Interviewer: The target is a DUF1893 domain-containing protein from Eubacteriales.

Target sequence: MHYYTKLAKKLMEEDRYTCVICGEGITYFSEESGVRPLMQWTAEKINVKGCCAADKIVGKAAALLYVGLGVREVYASVMSRRGEETLKKHGIEAFYGELCEDIRNRTDTDICPMEKAVREAETPAEAVEAIKAAIKAMQAHRG

Starting binder: NLEGLSPPLKRLHRKAAPHRRKFRKVRRAFAKENGGANSFTPAQLAKIEKAFDPLNAVNDEIEAEEERERQ

Predicted complex (target, then binder):
């Protein structure tokens, strides 16, 4: 595990951060849940190419967003099989505390909506569009 | 907290404890200074790394011992 992955993991473990990106002179962190921080950083076009990440939960959706951000390595407290496959397919080293089959929703009644949305996505851009559409659809049903 | 660990792992966790406390103190100081910002400055990160390095070294020893005990 890379030095900056170990640092990101420790920062995440010692605080309420849900994800941390570290590199030489670079840190980004968030307490927001799900793919929100990754979507925001993607839209802001932050420069984290070659950095390392630690995250609480990585499925395929988060994995494709990390591919788009250009990180070299990801540690997840919980990683899904599709998350691991996605990272490896794109040359990103993957580490985890626990490997699971699928990322579940908050009530553990179904597969995470973002994971369903990105099922057919193959690229970061496809994942971004699928996630945007899913969020919009969820907001329309509430409103 | 050390309950159920082997004697080698107990010794390593005791070795890590002061470094873990120092890392937490440095991190908390900068988190408070930043007022909720989503990043540390490069200078703050350098000081966090300096506090992390001895903790990381002991954590590497812990991971190696855990691997030995699984085999």
């Amino acid at each position: 595990m890379h030095y900056y992955t170990k640092l990101a993991k420790k920062l995440m473990e010692e605080d309420r951060y849900t994800c941390v990106i570290c590199g030489e002179g670079i840190t980004y962190f968030s307490e927001e849940s799900g793919v929100r921080p990754l979507m925001q950083w993607t839209a802001e076009k932050i420069n984290v190419k070659g950095c390392c990440a630690a995250d609480k939960i990585v499925g395929k959706a988060a994995a494709l967003l990390y591919v788009g951000l250009g990180v070299r390595e990801v540690y997840a407290s919980v990683m899904s099989r599709r998350g691991e496959e996605t990272l490896k397919k794109h040359g990103i080293e993957a580490f985890y505390g626990e490997l699971c089959e699928d990322i579940r929703n908050r009530t553990d009644t179904d597969i995470c909506p973002m994971e369903k949305a990105v099922r057919e996505a193959e690229t970061p851009a496809e994942a971004v569009e699928a996630i945007k559409a899913a969020i919009k659809a969820m907001q329309a049903h509430r409103g | 907290n050390l309950e159920g660990l082997s004697p080698p792992l107990k010794r390593l966790h005791r070795k890590a404890a002061p470094h873990r406390r120092k890392f937490r103190k440095v991190r908390r100081a900068f988190a408070k200074e930043n007022g909720g910002a989503n990043s540390f400055t490069p200078a703050q990160l350098a000081k966090i790394e300096k506090a992390f390095d001895p903790l990381n070294a002991v954590n590497d020893e812990i991971e190696a011992e855990e691997e030995r005990e699984r085999q």

Designer: Every structure and outcome discussed here is computed, not measured.

Interviewer: The first step is N56T, in the binder's second helix, where asparagine grazes target Y3 and K6. Would it help or hurt?

Designer: Hurt, the prediction says, so the starting binder remains the working design. Threonine grazes the same residues, so contacts don't explain it. Its branched side chain may suit the helix poorly.

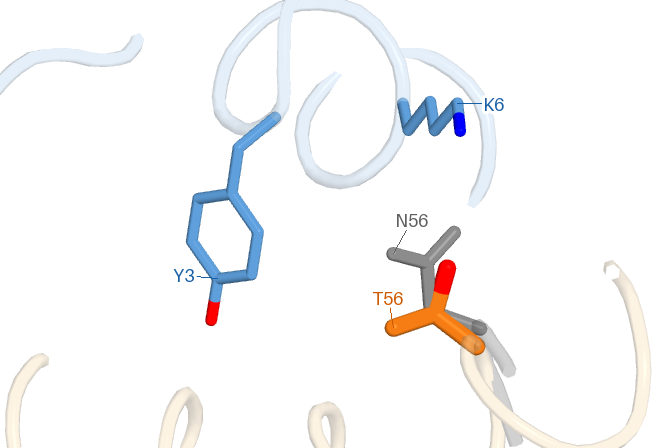
N56T beside target Y3 and K6, with the old side chain gray, the new one orange and target residues blue. Throughout, dashed lines are the polar contacts of just the one model drawn; only those that persist from model to model count as bonds in the text.

Interviewer: Nearby, binder N59 only brushes target K10. After N59D, is predicted binding more or less avid?

Designer: More avid, and this becomes the working design. Aspartate forms a salt bridge with K10, which plausibly contributes. Binder R20 also gains packing and a salt bridge with target E14, while binder R27 loses its hydrogen bond to that residue's backbone.

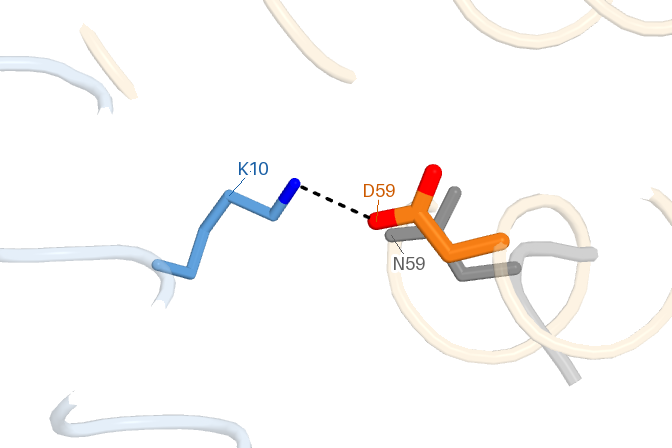
N59D with target K10.

Interviewer: R20, in the binder's first helix, now has those contacts with target E14. Is R20L predicted to improve on the working design?

Designer: No, it is roughly equal and isn't kept. Leucine still packs against E14, suggesting that the salt bridge is dispensable.

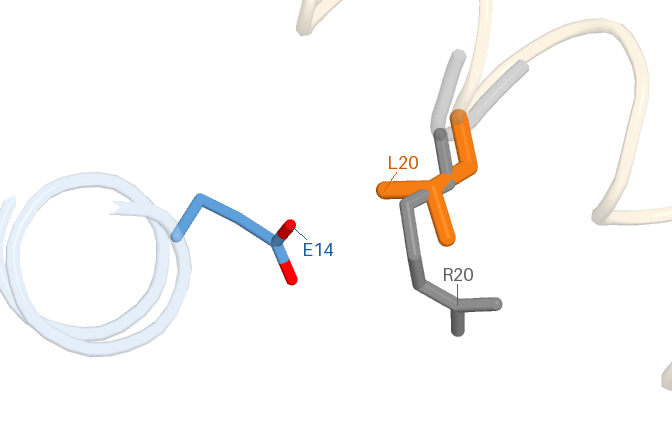
R20L with target E14.

Interviewer: S39, in the binder's loop, lightly touches target strand residues T27 and F29. Does S39T hold on as well in the model?

Designer: Yes, just as well, so the working design stands. Threonine adds a hydrogen bond to T27's backbone, apparently worth little alone.

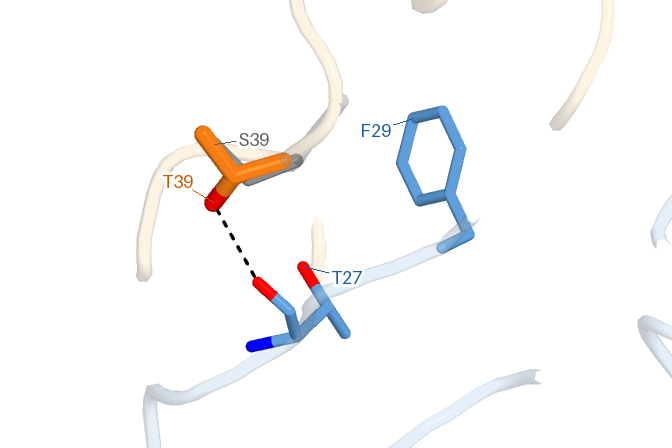
S39T with target T27 and F29.

Interviewer: D60, in the binder's second helix, forms a salt bridge with target K6. Is D60E a predicted improvement or regression?

Designer: Neither, and aspartate stays. The longer glutamate makes the same bridge, so either reach seems adequate.

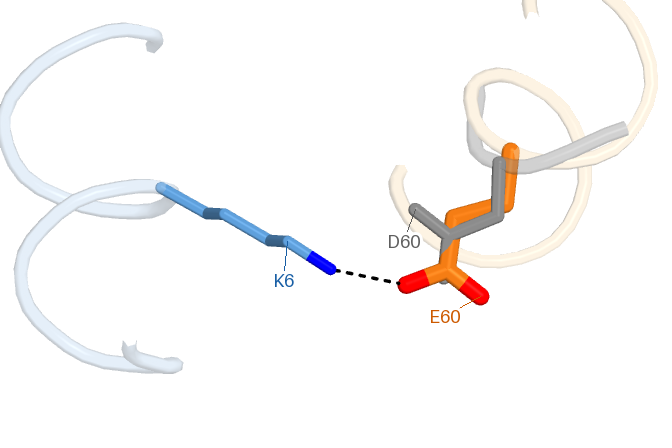
D60E with target K6.

Interviewer: Take R27S+S39T. Binder R27, in the first helix, packs against target L11, D15 and Y17 and pairs with D15's charge; S39 skims target T27 and F29. Would this help or hurt?

Designer: Help, as modelled, and both replacements enter the working design. S27 only grazes L11, and T39 bonds to T27's backbone. Binder R28 takes over the D15 salt bridge and bonds to target E14's backbone, while binder F40 gains packing against L11. Since S39T alone is neutral, removing the bulky arginine probably matters, perhaps by making room, though R27S is untested alone.

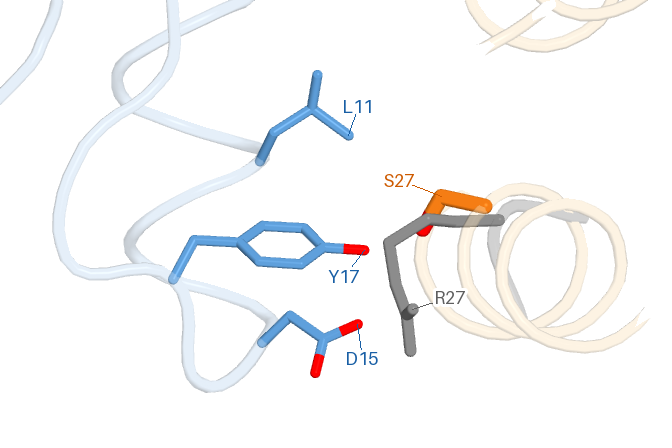
R27S with target L11, D15 and Y17.

Interviewer: F52, in the binder's second helix, lies against target Y3, K6, L7 and K10. After F52E, is predicted binding more or less avid?

Designer: Far less avid, so it is dropped. Glutamate hydrogen-bonds to Y3 and L7's backbone and still packs against L7 and K10, but loses packing with Y3 and K6. Binder E49 also loses hold of target Y4. A charge probably substitutes badly for a ring among these nonpolar surfaces, which include the lysines' hydrocarbon stems.

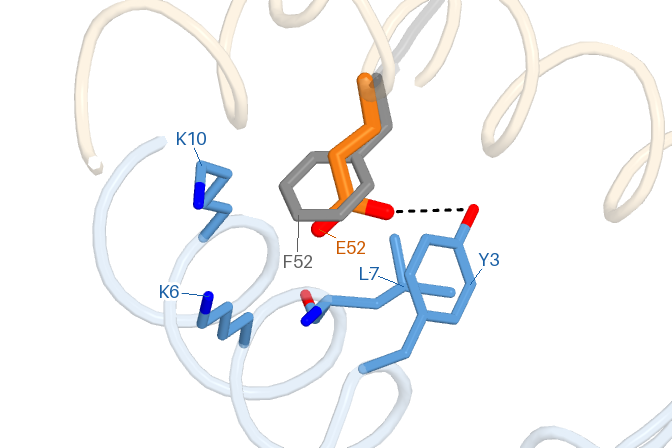
F52E with target Y3, K6, L7 and K10.

Interviewer: Binder D60 still pairs with target K6. Is D60E predicted to improve this newer working design?

Designer: No, they are about level, so it isn't adopted. Again the salt bridge simply carries over.

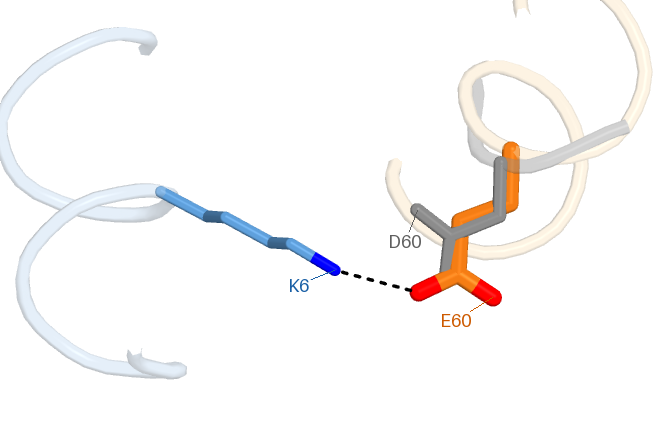
D60E beside target K6.

Interviewer: Binder R20 packs and pairs with target E14, but sits near the like charge of target K10. Does R20L hold on as well here?

Designer: Yes, just as well in the prediction, and arginine stays. Leucine keeps the packing, and losing both an attraction and a repulsion may even out.

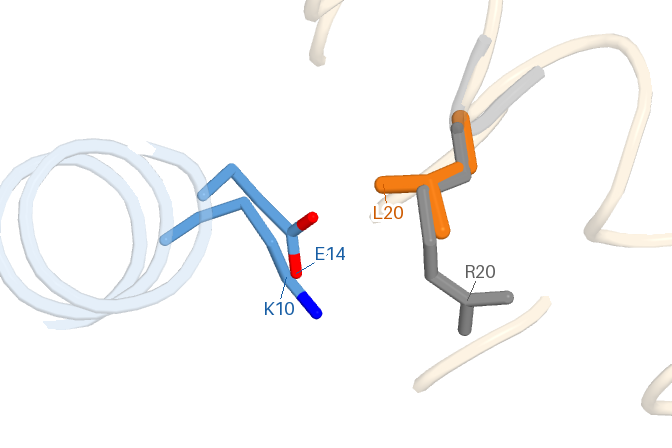
R20L with target K10 and E14.

Interviewer: Consider F52L+L55F, in the binder's second helix. F52 covers target Y3, K6, L7 and K10, and L55 rests against K10. A predicted improvement or regression?

Designer: A regression, so neither is kept. L52 loses the K6 packing, F55 still packs only against K10, and binder E49 loses its bond to target Y4. The smaller leucine may fill the site less well, but the two replacements can't be separated.

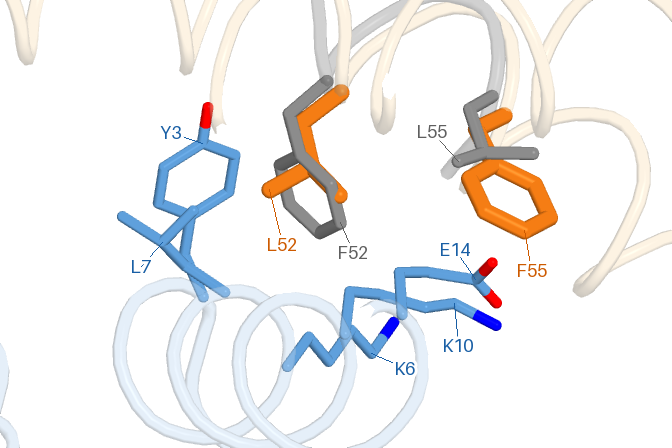
F52L+L55F with target Y3, K6, L7, K10 and E14.

Interviewer: In the same binder helix, E49 packs against target Y3 and Y4 and hydrogen-bonds to Y4. Would E49Q help or hurt?

Designer: Neither, by the prediction, and glutamate remains. Glutamine bonds to Y3 instead and packs against Y3 and target L7. Neither the charge nor the Y4 bond seems essential.

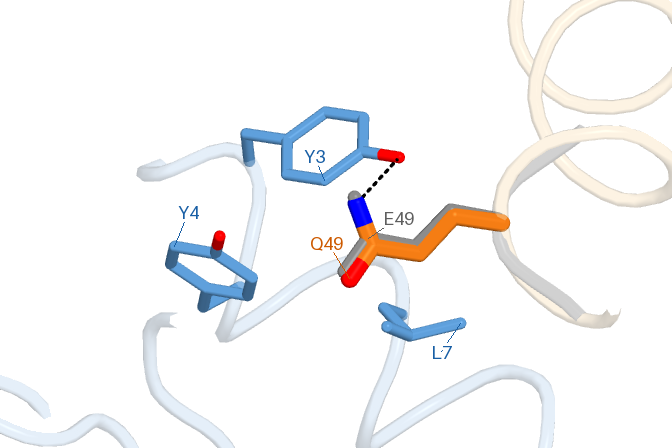
E49Q with target Y3, Y4 and L7.

Interviewer: Next is F23Y+D53N. Binder F23, in the first helix, contacts target L7, K10, L11 and E14; D53, in the second, packs against and hydrogen-bonds to target Y3. More or less avid?

Designer: Less avid, the model suggests, so both are discarded. N53 keeps the Y3 contacts. Y23 bonds to L11's backbone but loses packing with both leucines, and binder R20 and E49 lose interactions too. The hydroxyl may disturb a hydrophobic fit, though D53N could share the blame.

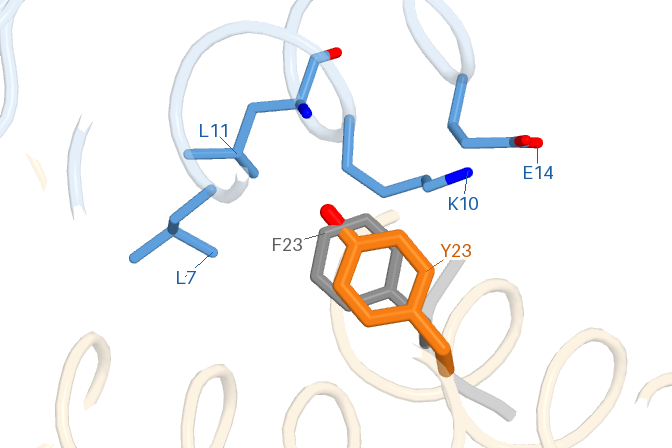
F23Y with target L7, K10, L11 and E14.

Interviewer: Binder D59 and D60 form salt bridges with target K10 and K6, respectively. Is D59I+D60E predicted to beat the working design?

Designer: No, it is roughly equal and isn't carried forward. E60 keeps its bridge, while I59 hardly reaches K10. So the K10 bridge appears replaceable here, and charge may not be the whole reason for N59D's gain.

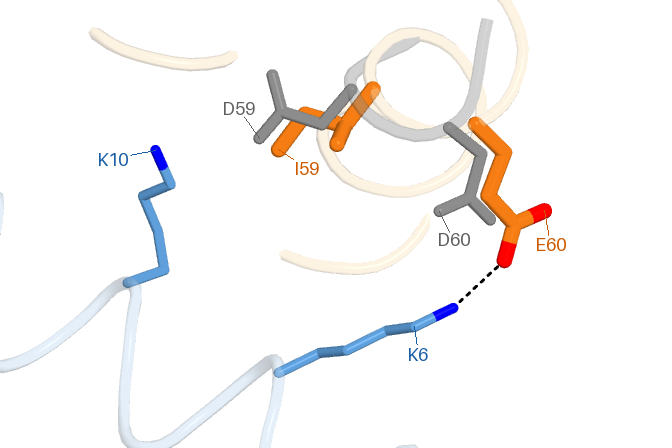
D59I+D60E with target K6 and K10.

Interviewer: Now N38W+N56W. N38, in the binder's loop, packs against target F29 and shares a backbone hydrogen bond with it; N56 grazes target Y3 and K6. Does this variant hold on as well?

Designer: No, its predicted hold is far weaker, and it is dropped. Yet W38 keeps the backbone bond and packs against target F29, S30 and E31, while W56 packs against Y3 and K6. The added contacts don't explain the loss; either bulky ring might strain the binder.

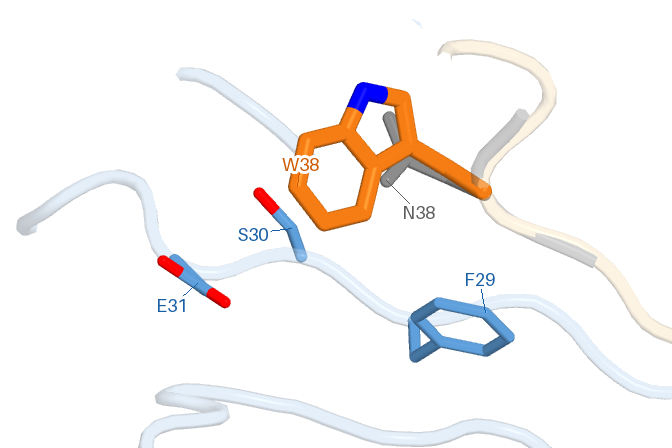
N38W with target F29, S30 and E31.

Interviewer: In F52Y+D59P, binder F52 starts against target Y3, K6, L7 and K10, and D59 paired with K10. Improvement or regression?

Designer: A large predicted regression, so the working design stands. Y52 packs against the same four residues, while P59 makes no lasting contact. Since isoleucine is tolerated at 59, I suspect proline disrupts the helix, but the tyrosine's hydroxyl could also cost something.

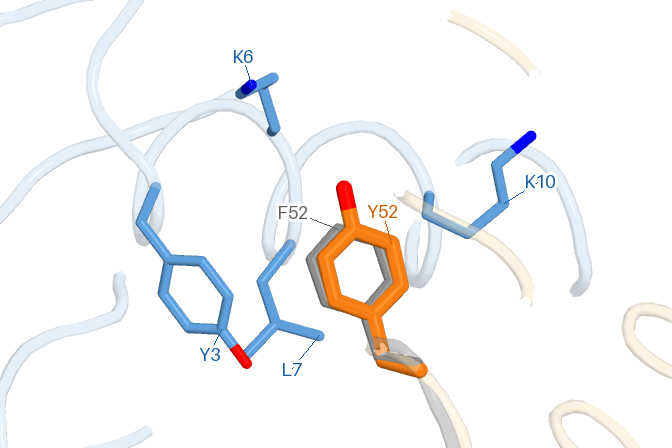
F52Y with target Y3, K6, L7 and K10.

Interviewer: Binder N56 brushes target Y3 and K6, and D60 pairs with K6. Would N56L+D60S help or hurt?

Designer: Neither, as computed, and the pair isn't kept. Leucine packs against Y3 and K6, while serine has no stable contact. The packing may offset the lost bridge, or both may matter little.

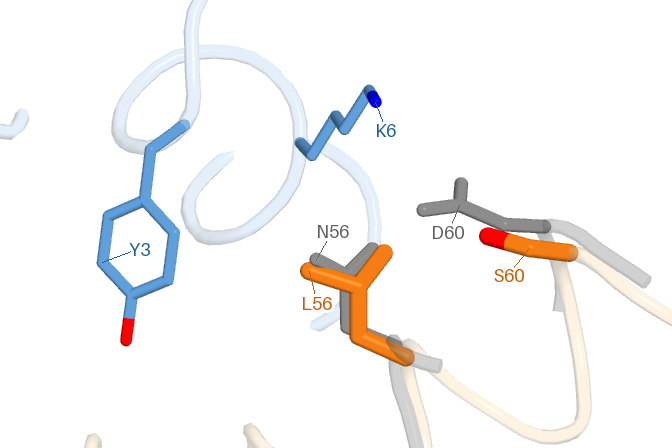
N56L+D60S with target Y3 and K6.

Interviewer: R28, in the binder's first helix, bonds to target E14's backbone and forms a salt bridge with target D15. After R28A, is predicted binding more or less avid?

Designer: Apparently neither, so arginine stays. Alanine only grazes D15, while binder R24 gains packing against E14. R28's contacts therefore seem unlikely to explain the gain from R27S+S39T.

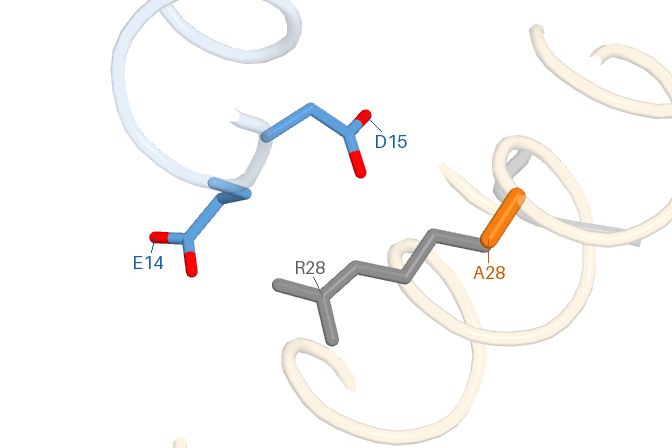
R28A with target E14 and D15.

Interviewer: Which design comes out best overall?

Designer: The one carrying R27S+S39T+N59D. It is predicted to bind far better than the starting binder, with a confidently modelled interface.

Final binder: NLEGLSPPLKRLHRKAAPHRRKFRKVSRAFAKENGGANTFTPAQLAKIEKAFDPLNAVDDEIEAEEERERQ

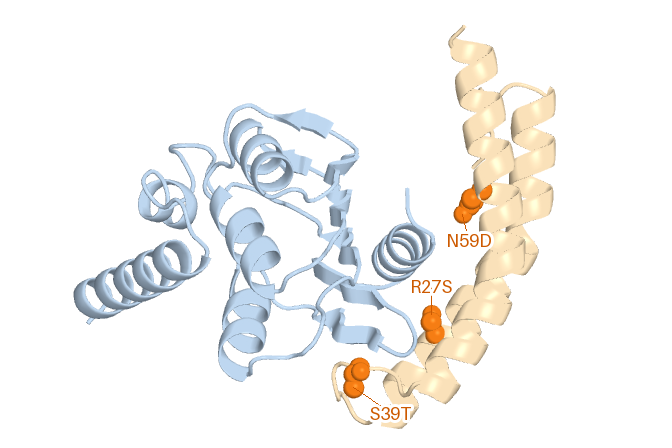
The whole final complex, with the target pale blue, the binder pale orange and side chains that differ from the start as orange spheres.

Interviewer: What does this target want from a binder?

Designer: The predictions favor phenylalanines at binder positions 52 and 23, covering the target helix from Y3 to E14. The evidence is strongest at 52; position 23 changes only alongside another replacement. Binder N38, T39 and F40 hydrogen-bond to the target strand at T27 and F29, with F40 and L45 supplying hydrophobic packing, though those two are never varied.

Around this core, the predictions favor a small residue at binder 27 together with threonine at 39, and aspartate over asparagine at 59. Polar residues at 49 and 53 meet the target's tyrosines, while the individual salt bridges from 20, 28, 59 and 60 appear replaceable. The models disfavor glutamate at 52 and threonine at 56 and, with less certain blame, leucine or tyrosine at 52, tyrosine at 23, proline at 59 and paired tryptophans at 38 and 56.